The target was a CYTH domain-containing protein from Planctomycetota.

Target sequence: METTLHQQLKLVYADDPSQTEVVLGRYRIDAIRQDADRGPELVEVQCASLSAIRDKCRQLLKSHTLRVVKPIVIRTRIIKLAKRGGAVKSRRMSPKRGSVLDLFDEMIYFTRVFPHTNLTMDVPLLHVEQVRVPSKTKRRRSWHKDYQVEDVRLESIQETLEINEPADLLSLLNLPDGIQNFNTADLAAAIDRPRWHAQQIAYVLRKTGAIDQTGRNKAGVVYNRVA

Starting minibinder sequence: MKKGETFTIRYKDDDGVYEMEYKSPNLSEDILDELEDLKEAVKNGNEEEMEMLSKLVLKVLKITNKKPSKEEKKVYKDIKKLLKRVKKKR

Here is the predicted structure of the unmutated complex.
Amino acid sequence: METTLHQQLKLVYADDPSQTEVVLGRYRIDAIRQDADRGPELVEVQCASLSAIRDKCRQLLKSHTLRVVKPIVIRTRIIKLAKRGGAVKSRRMSPKRGSVLDLFDEMIYFTRVFPHTNLTMDVPLLHVEQVRVPSKTKRRRSWHKDYQVEDVRLESIQETLEINEPADLLSLLNLPDGIQNFNTADLAAAIDRPRWHAQQIAYVLRKTGAIDQTGRNKAGVVYNRVA
Amino acid sequence: MKKGETFTIRYKDDDGVYEMEYKSPNLSEDILDELEDLKEAVKNGNEEEMEMLSKLVLKVLKITNKKPSKEEKKVYKDIKKLLKRVKKKR
């Protein structure tokens, strides 16, 4: 079942409901909108993994202008229900905070899609409500969760980042100007992230063209910003 | 398309050469793309990318295939072996 969040985001990007869920050849498009300068723009909203739309996007980009919307949840309000369709038991803010850098967890699937002249990526930074119900049976999830996510709903869009070119991805890191050459340990320190995440980010930046592998030192492969 | 082109990755370490070979039409475009990226990482001597991409190939195989083909099973086994050798060197 499609989440309320996915439905809400489709409507944000369409002028009205008739411009959503449009069939184009063998594809179902989340929304189509008109750009006064460029004509029709196809919109694909992916609340889950970009891997699911990778092939679709590669094909559509051959002949269409495409906007891929990949939301990043920054804050979550948890709404617990007594049961499906039941009364609210509690509301609280999740202590978990998302980050714009979470985008790179998904961009690893898009290194052969992005960049592209016909592609724009929108990254709306969201506050959401996550609706939970009790699990149907304790024995299915005995060691982990006693609840099931019933729905995710949009609370607000804090900001929407627009990513058109590799330099836009690099800018998300807010690296000091003095950091021009770096390995993944240097990068991890600069962005305050574990080295494995810095490696993932470096890979995406290298494959998309924002940085180049230029050498190696004792601590690892060295990258340089591309001007 | 005729008989598939052969796709080969050769990884050399202190234990010798580890070679992986596949017929490209028997693999999905997603897997071929990831294997091409892995081949590039091997060529560039980028062991961090080799490790990450090996893990990514294994993950993509799990996501896309409830019932993997014979060739996809071979990729899975070979990449697990490559990952072990890359981690051993590091």
């Amino acid at each position: 079942m499609e989440t309320t969040l996915h439905q809400q985001l489709k409507l944000v990007y369409a002028d009205d409901p008739s411009q959503t869920e449009v069939v184009l050849g063998r594809y179902r498009i989340d929304a189509i909108r008109q750009d006064a300068d460029r004509g029709p723009e196809l919109v694909e909203v992916q609340c889950a993994s970009l891997s699911a739309i990778r092939d679709k996007c590669r094909q559509l980009l051959k002949s269409h202008t495409l906007r891929v919307v990949k939301p990043i949840v920054i804050r979550t309000r948890i709404i617990k229900l007594a049961k499906r369709g039941g009364a609210v038991k509690s509301r609280r803010m999740s202590p978990k905070r998302g980050s714009v850098l979470d985008l790179f967890d998904e961009m690893i699937y898009f290194t052969r899609v992005f960049p592209h002249t016909n592609l724009t990526m929108d990254v709306p930074l969201l506050h959401v409500e996550q609706v939970r119900v009790p699990s149907k049976t304790k024995r299915r999830r005995s060691w982990h969760k006693d609840y099931q996510v019933e729905d995710v709903r949009l609370e607000s869009i804090q900001e929407t980042l627009e990513i058109n070119e590799p330099a836009d991805l690099l800018s998300l890191l807010n690296l000091p100007d003095g950091i021009q050459n770096f390995n993944t340990a240097d990068l991890a320190a600069a962005i305050d992230r574990p080295r494995w995440h810095a490696q993932q980010i470096a890979y995406v930046l290298r494959k998309t063209g924002a940085i180049d592998q230029t050498g190696r030192n004792k601590a690892g492969v060295v990258y340089n910003r591309v001007a | 398309m005729k008989k598939g082109e052969t796709f080969t990755i050769r990884y050399k370490d202190d234990d010798g050469v580890y070679e992986m070979e596949y017929k490209s039409p028997n693999l999905s475009e997603d897997i071929l793309d990831e294997l091409e990226d892995l081949k590039e990482a091997v060529k560039n001597g980028n062991e961090e990318e080799m490790e990450m991409l090996s893990k990514l190939v294994l993950k993509v195989l799990k996501i896309t295939n409830k019932k993997p083909s014979k060739e996809e099973k071979k990729v899975y086994k070979d990449i697990k072996k490559l990952l072990k050798r890359v981690k051993k060197k590091r």

All structures and effects on binding described here came from computation rather than experiment.

The first step, E48D in the binder's second helix, was predicted to strengthen binding. Glu48 had hydrogen-bonded to target Thr184 and formed a salt bridge with Arg195. Asp48 gave up that bridge but hydrogen-bonded to Thr184, Gln199 and Tyr223, still packing against the first two. Elsewhere, binder Glu51 gained a hydrogen bond to target Gln199, and binder Asp30 lost its salt bridge to target Arg54. The shorter side chain probably placed its carboxylate better among these polar groups. This variant became the current lead.

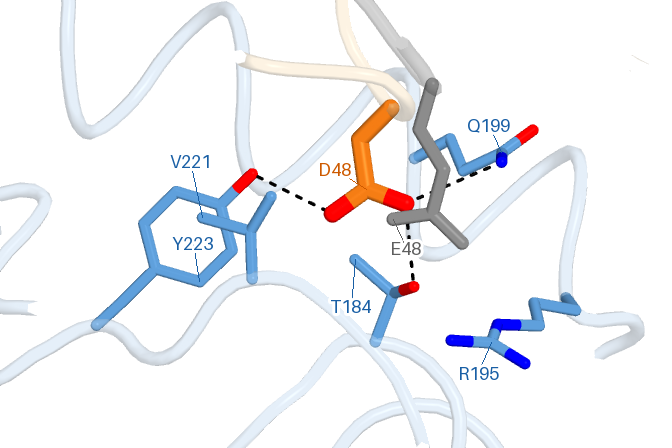
E48D is shown with the old side chain in gray, the new one in orange, and target Thr184, Arg195, Gln199, Val221 and Tyr223 in blue. Throughout, dashed lines are the polar contacts of just the one model drawn; the description keeps to bonds found in a majority of the models.

With E34L+E47D+V60M in place, the binder outperformed the current lead in the prediction. In the first helix, Leu34 traded a salt bridge with target Arg54 for a faint contact with Tyr203, while binder Asp30 recovered its own bridge to Arg54. In the second helix, Asp47 preserved the salt bridge to target Arg216, and Met60 packed against target Tyr109, where the shorter valine had made no stable contact. Binder Asp37 also gained packing against target Lys207. The added nonpolar contact may have helped, but no substitution was tested alone. All three were carried forward.

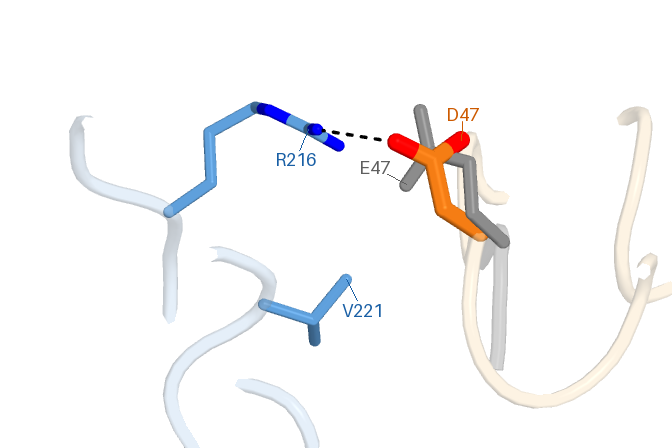
E47D is shown with target Arg216 and Val221.

Following E29L+D33S+N46Q, the complex showed severely impaired binding in the model. In the first helix, Leu29 lost what little contact glutamate had made with target Arg54. Ser33 retained a hydrogen bond to target Arg112 but lacked the aspartate's salt bridges to Arg54, Arg58 and Arg112. In the loop after that helix, Gln46 reached the same target partners as Asn46, namely Gln213, Val221 and Tyr223. Binder Asp37 lost its packing against target Tyr203 and Lys207, and binder Asn44 its backbone hydrogen bond to Gln213. Removing acids beside a basic surface and lengthening the loop residue could each have contributed. None of the substitutions was kept.

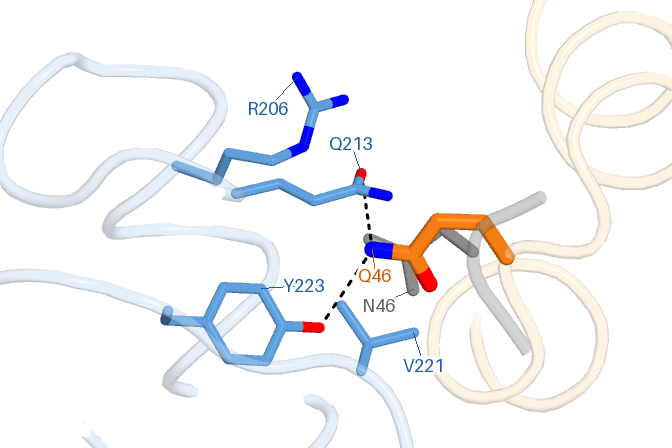
N46Q is shown with target Arg206, Gln213, Val221 and Tyr223.

With G45E, in the same binder loop, binding was expected to be comparable to that of the current lead. Glycine and glutamate both hydrogen-bonded to target Arg216 through the backbone, and the new carboxylate formed no salt bridge. An interaction made by the main chain apparently gained nothing from this side chain, and Gly45 stayed.

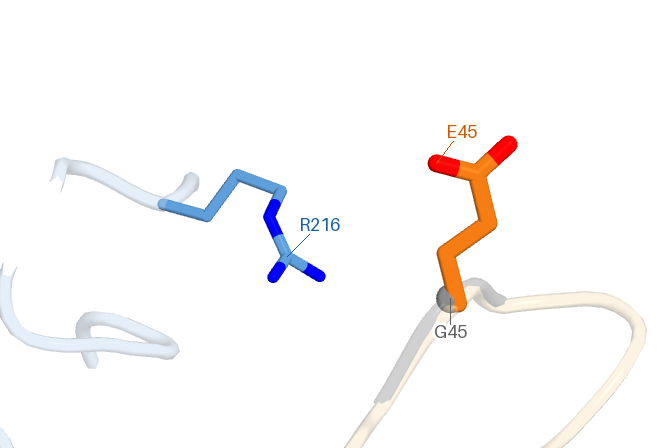
G45E is shown with target Arg216.

For predicted binding, N44K at the end of the binder's first helix was neutral. Lys44 preserved the backbone hydrogen bond that Asn44 had made to target Gln213. It also brought a positive charge near target Arg206, a repulsion that a long, flexible side chain may have been able to ease. The current lead was unchanged.

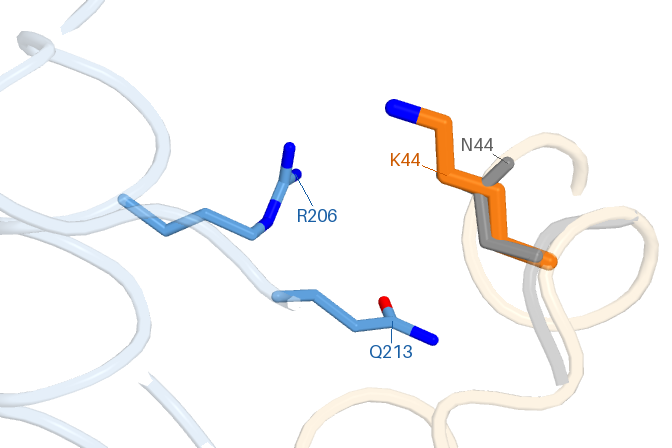
N44K is shown with target Arg206 and Gln213.

E49I, in the binder's second helix, weakened computed binding. Glu49 had packed against target Tyr203 and Arg206 and formed a salt bridge with the arginine. Isoleucine maintained both packing contacts but could not pair with the charge. This suggested that the carboxylate supplied something that nonpolar bulk could not replace, and Glu49 was retained.

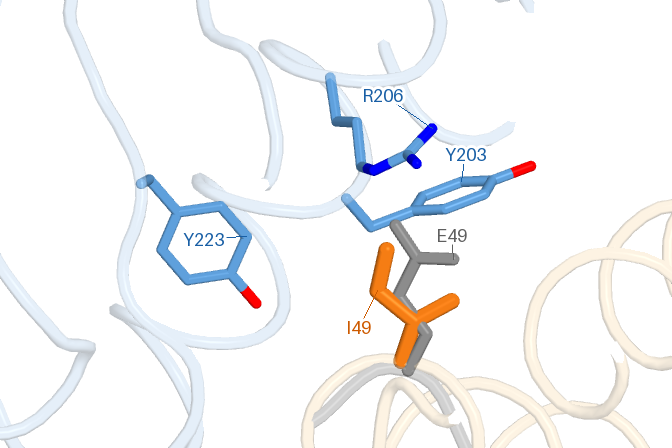
E49I is shown with target Tyr203, Arg206 and Tyr223.

Carrying E29D, the binder was predicted to match the current lead. Glu29, in the first helix, had only grazed target Arg54, whereas the shorter Asp29 lay near the like charge of target Asp55. Neither acid made a firm favorable contact in this comparison, which may explain why the exchange mattered little. It was not adopted.

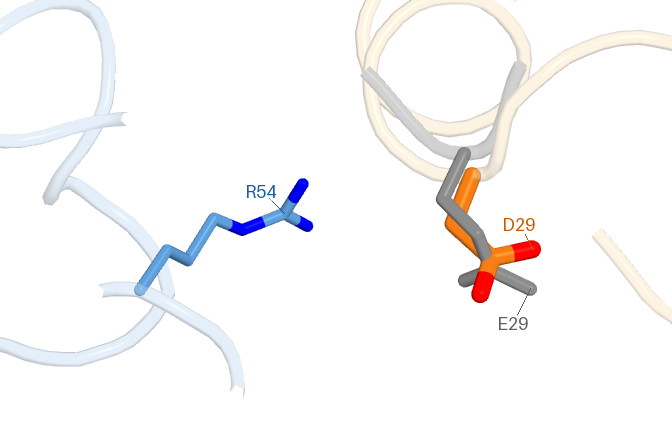
E29D is shown with target Arg54.

After K89R, in the binder's third helix, modelled binding was essentially unchanged. Lys89 had sat near the like charge of target Arg216, and Arg89 made no persistent contact with the target. Binder Asp33 meanwhile lost its salt bridge to target Arg58. Position 89 appeared peripheral to the interface, and the lysine remained.

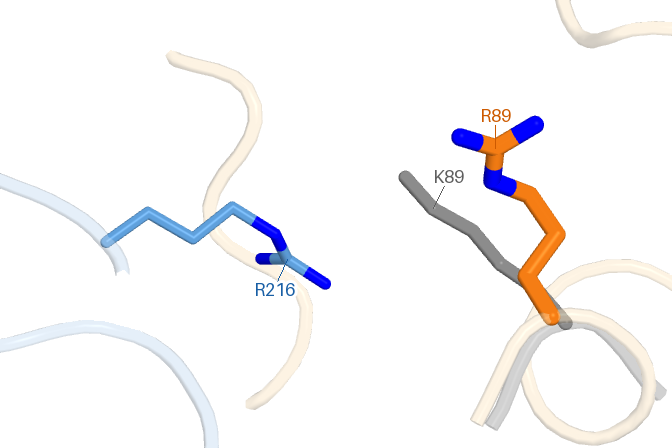
K89R is shown with target Arg216.

The next step, M52I in the binder's second helix, was expected to give better binding. Met52 had packed against Gln199, Gln200 and Tyr203 on a target helix. Ile52 kept both glutamine contacts and exchanged Tyr203 for Trp196. Binder Asp30 also gained a hydrogen bond to target Ser51, while binder Asp33 lost its bridge to Arg58. The branched, less flexible isoleucine may have fitted more snugly against the tryptophan ring. This variant became the current lead.

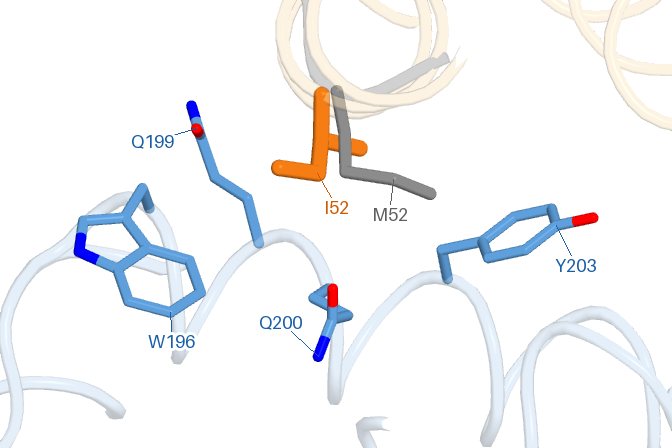
M52I is shown with target Trp196, Gln199, Gln200 and Tyr203.

The combination D47E+L56M+R90K was neutral for predicted binding. Glu47 formed the same salt bridge to target Arg216 as the aspartate had. Met56, in the second helix, retained the leucine's packing against target Ile108 and extended to Gln200 and Tyr203. At the binder's C-terminus, Lys90 remained near the like charge of target Arg195. The extra packing brought no net benefit, although opposing effects among the three could not be excluded. The set was not carried forward.

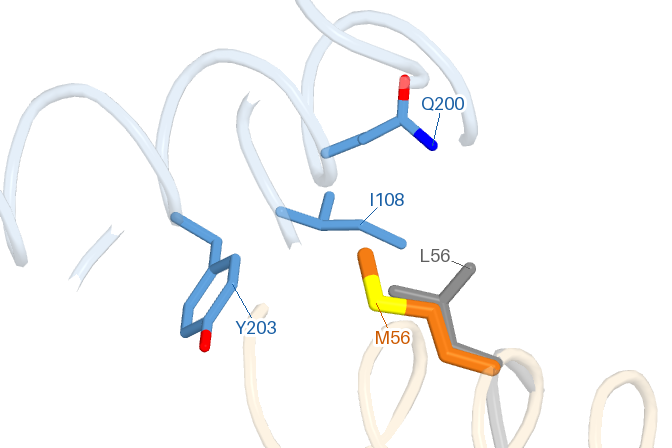
L56M is shown with target Ile108, Gln200 and Tyr203.

E51Y, also in the binder's second helix, left computed binding about as it was. Glu51 had hydrogen-bonded to target Gln199, and the tyrosine packed against that residue instead. Binder Leu34 additionally came to pack against target Tyr203. The new packing seemed to offset the lost hydrogen bond without exceeding it, and Glu51 was kept.

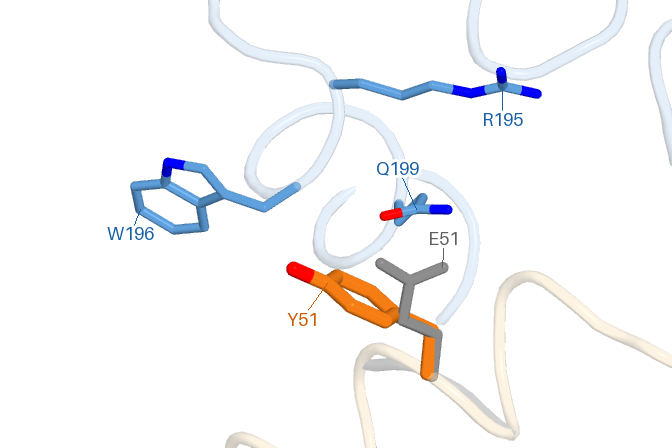
E51Y is shown with target Arg195, Trp196 and Gln199.

With M60L, the binder performed on a par with the current lead in the model. Met60 had packed against target Tyr109, which the shorter leucine only brushed. That this cost so little suggested the contact was a minor one, and it cautioned against crediting V60M alone for the earlier gain. Met60 stayed in place.

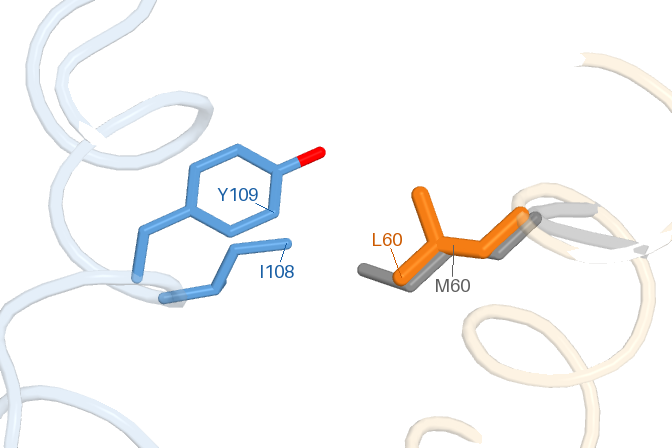
M60L is shown with target Ile108 and Tyr109.

Following D33K, a charge reversal in the binder's first helix, the complex showed no appreciable change in predicted binding. Asp33 had engaged target Arg112 through a salt bridge, a backbone hydrogen bond and packing. Lys33 kept only the packing and lay near the like charge of target Arg58. However, binder Glu36 gained a salt bridge to Arg112, and binder Glu40 gained bridges to target Arg206 and Lys207. These neighboring acids may have compensated. The result also argued against loss of the Asp33 charge as the sole cause of the decline with E29L+D33S+N46Q. The substitution was not adopted.

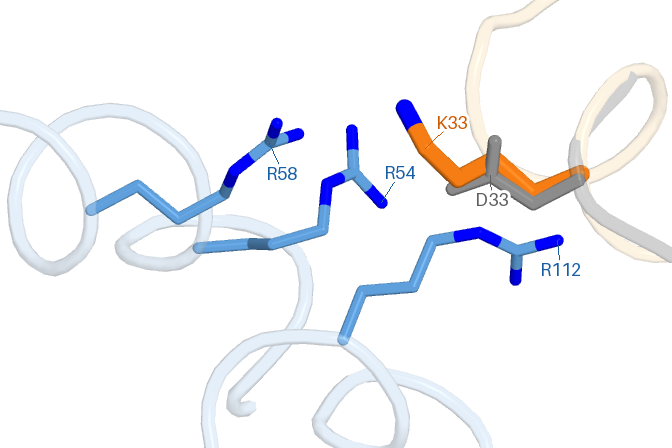
D33K is shown with target Arg54, Arg58 and Arg112.

With D33Q+N46D+L53Y, binding was expected to be far poorer. The variant could not be placed reliably on the target, so its contacts were unknown. In the current lead, Asp33 paired with target Arg112, Asn46 hydrogen-bonded to target Gln213 and Tyr223, and Leu53 in the second helix packed against target Tyr203. Aspartate lacks the hydrogen-bond donor of the asparagine side chain, and a tyrosine might have crowded Tyr203. The tolerance of D33K made positions 46 and 53 the likelier causes, but neither was isolated. The variant was discarded.

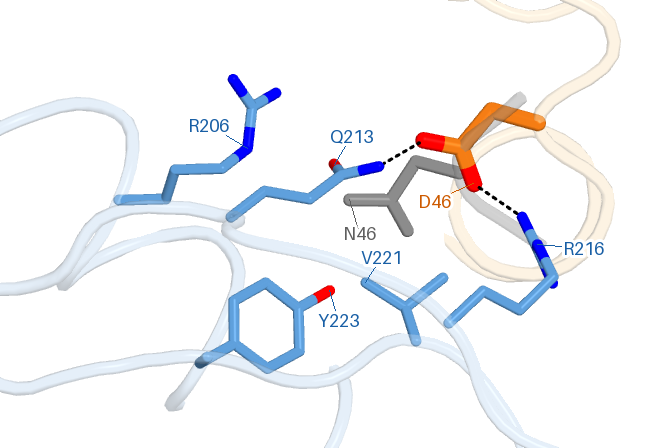
N46D is shown with target Arg206, Gln213, Arg216, Val221 and Tyr223.

For modelled binding, D37P in the binder's first helix was detrimental. Asp37 had formed salt bridges with target Arg112 and Lys207, hydrogen-bonded to Tyr203, and packed against Tyr203 and Lys207. Proline retained only a marginal contact with the tyrosine. Binder Asp30 also lost its contacts with target Ser51 and Tyr109, and binder Asp33 lost its backbone hydrogen bond to Arg112 while gaining a bridge to Arg54. Both the missing carboxylate and proline's tendency to distort helices probably contributed. Asp37 was retained.

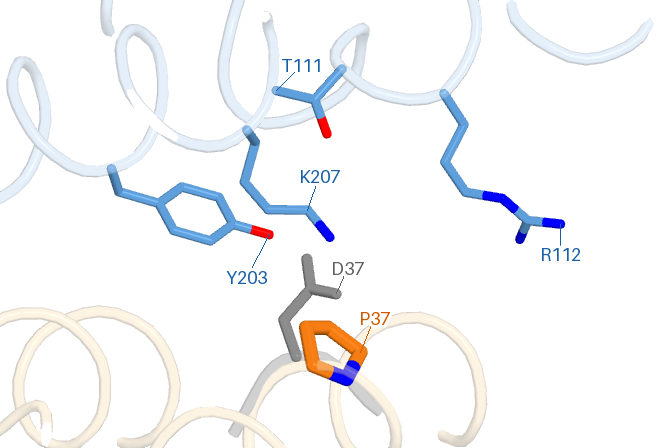
D37P is shown with target Thr111, Arg112, Tyr203 and Lys207.

E49K, in the binder's second helix, greatly weakened predicted binding, and no dependable binding arrangement emerged. In the current lead's geometry, the lysine would have replaced the salt bridge to target Arg206 with two adjacent positive charges. Together with E49I, this suggested that removing the negative charge was costly and reversing it more so. The current lead was kept.

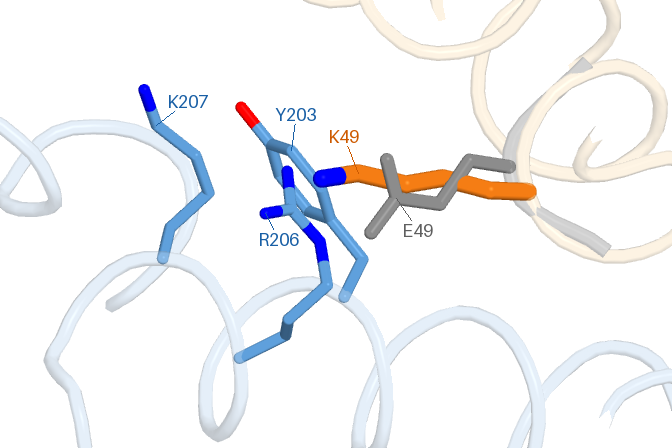
E49K is shown laid onto the current lead's pose, with target Tyr203, Arg206 and Lys207.

The best design overall carried E34L+E47D+E48D+M52I+V60M. It was predicted to bind far better than the starting design, and its interface was modelled with confidence.

Final sequence: MKKGETFTIRYKDDDGVYEMEYKSPNLSEDILDLLEDLKEAVKNGNDDEMEILSKLVLKMLKITNKKPSKEEKKVYKDIKKLLKRVKKKR

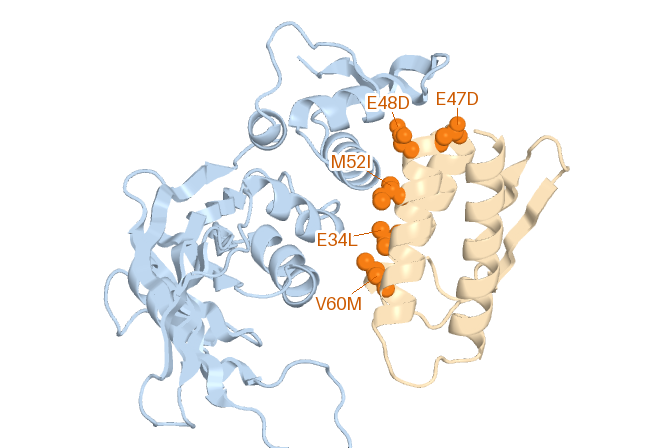
The whole final complex is shown with the target in pale blue, the binder in pale orange, and the side chains that differ from the start as orange spheres.

Taken together, the predictions favored a binder that met the target's basic residues with acids and covered its aromatic residues with aliphatic side chains. The clearest preferences among the acids were binder Glu49 against target Arg206, Asp37 between target Arg112, Tyr203 and Lys207, and the short Asp48 among target Thr184, Gln199 and Tyr223. Either acid at binder position 47 paired with target Arg216. For packing, isoleucine was preferred to methionine at binder position 52, beside target Trp196, while binder Leu53, Leu56 and Met60 covered target Tyr203, Ile108 and Tyr109, respectively.

The models argued against a nonpolar or, especially, a positive residue at binder position 49, and against proline at 37. Binder Asn46 and Leu53 appeared safest left alone, although they were changed only in combinations. The single substitutions tried at binder positions 29, 33, 44, 45, 51, 60 and 89 were tolerated but brought no predicted gain.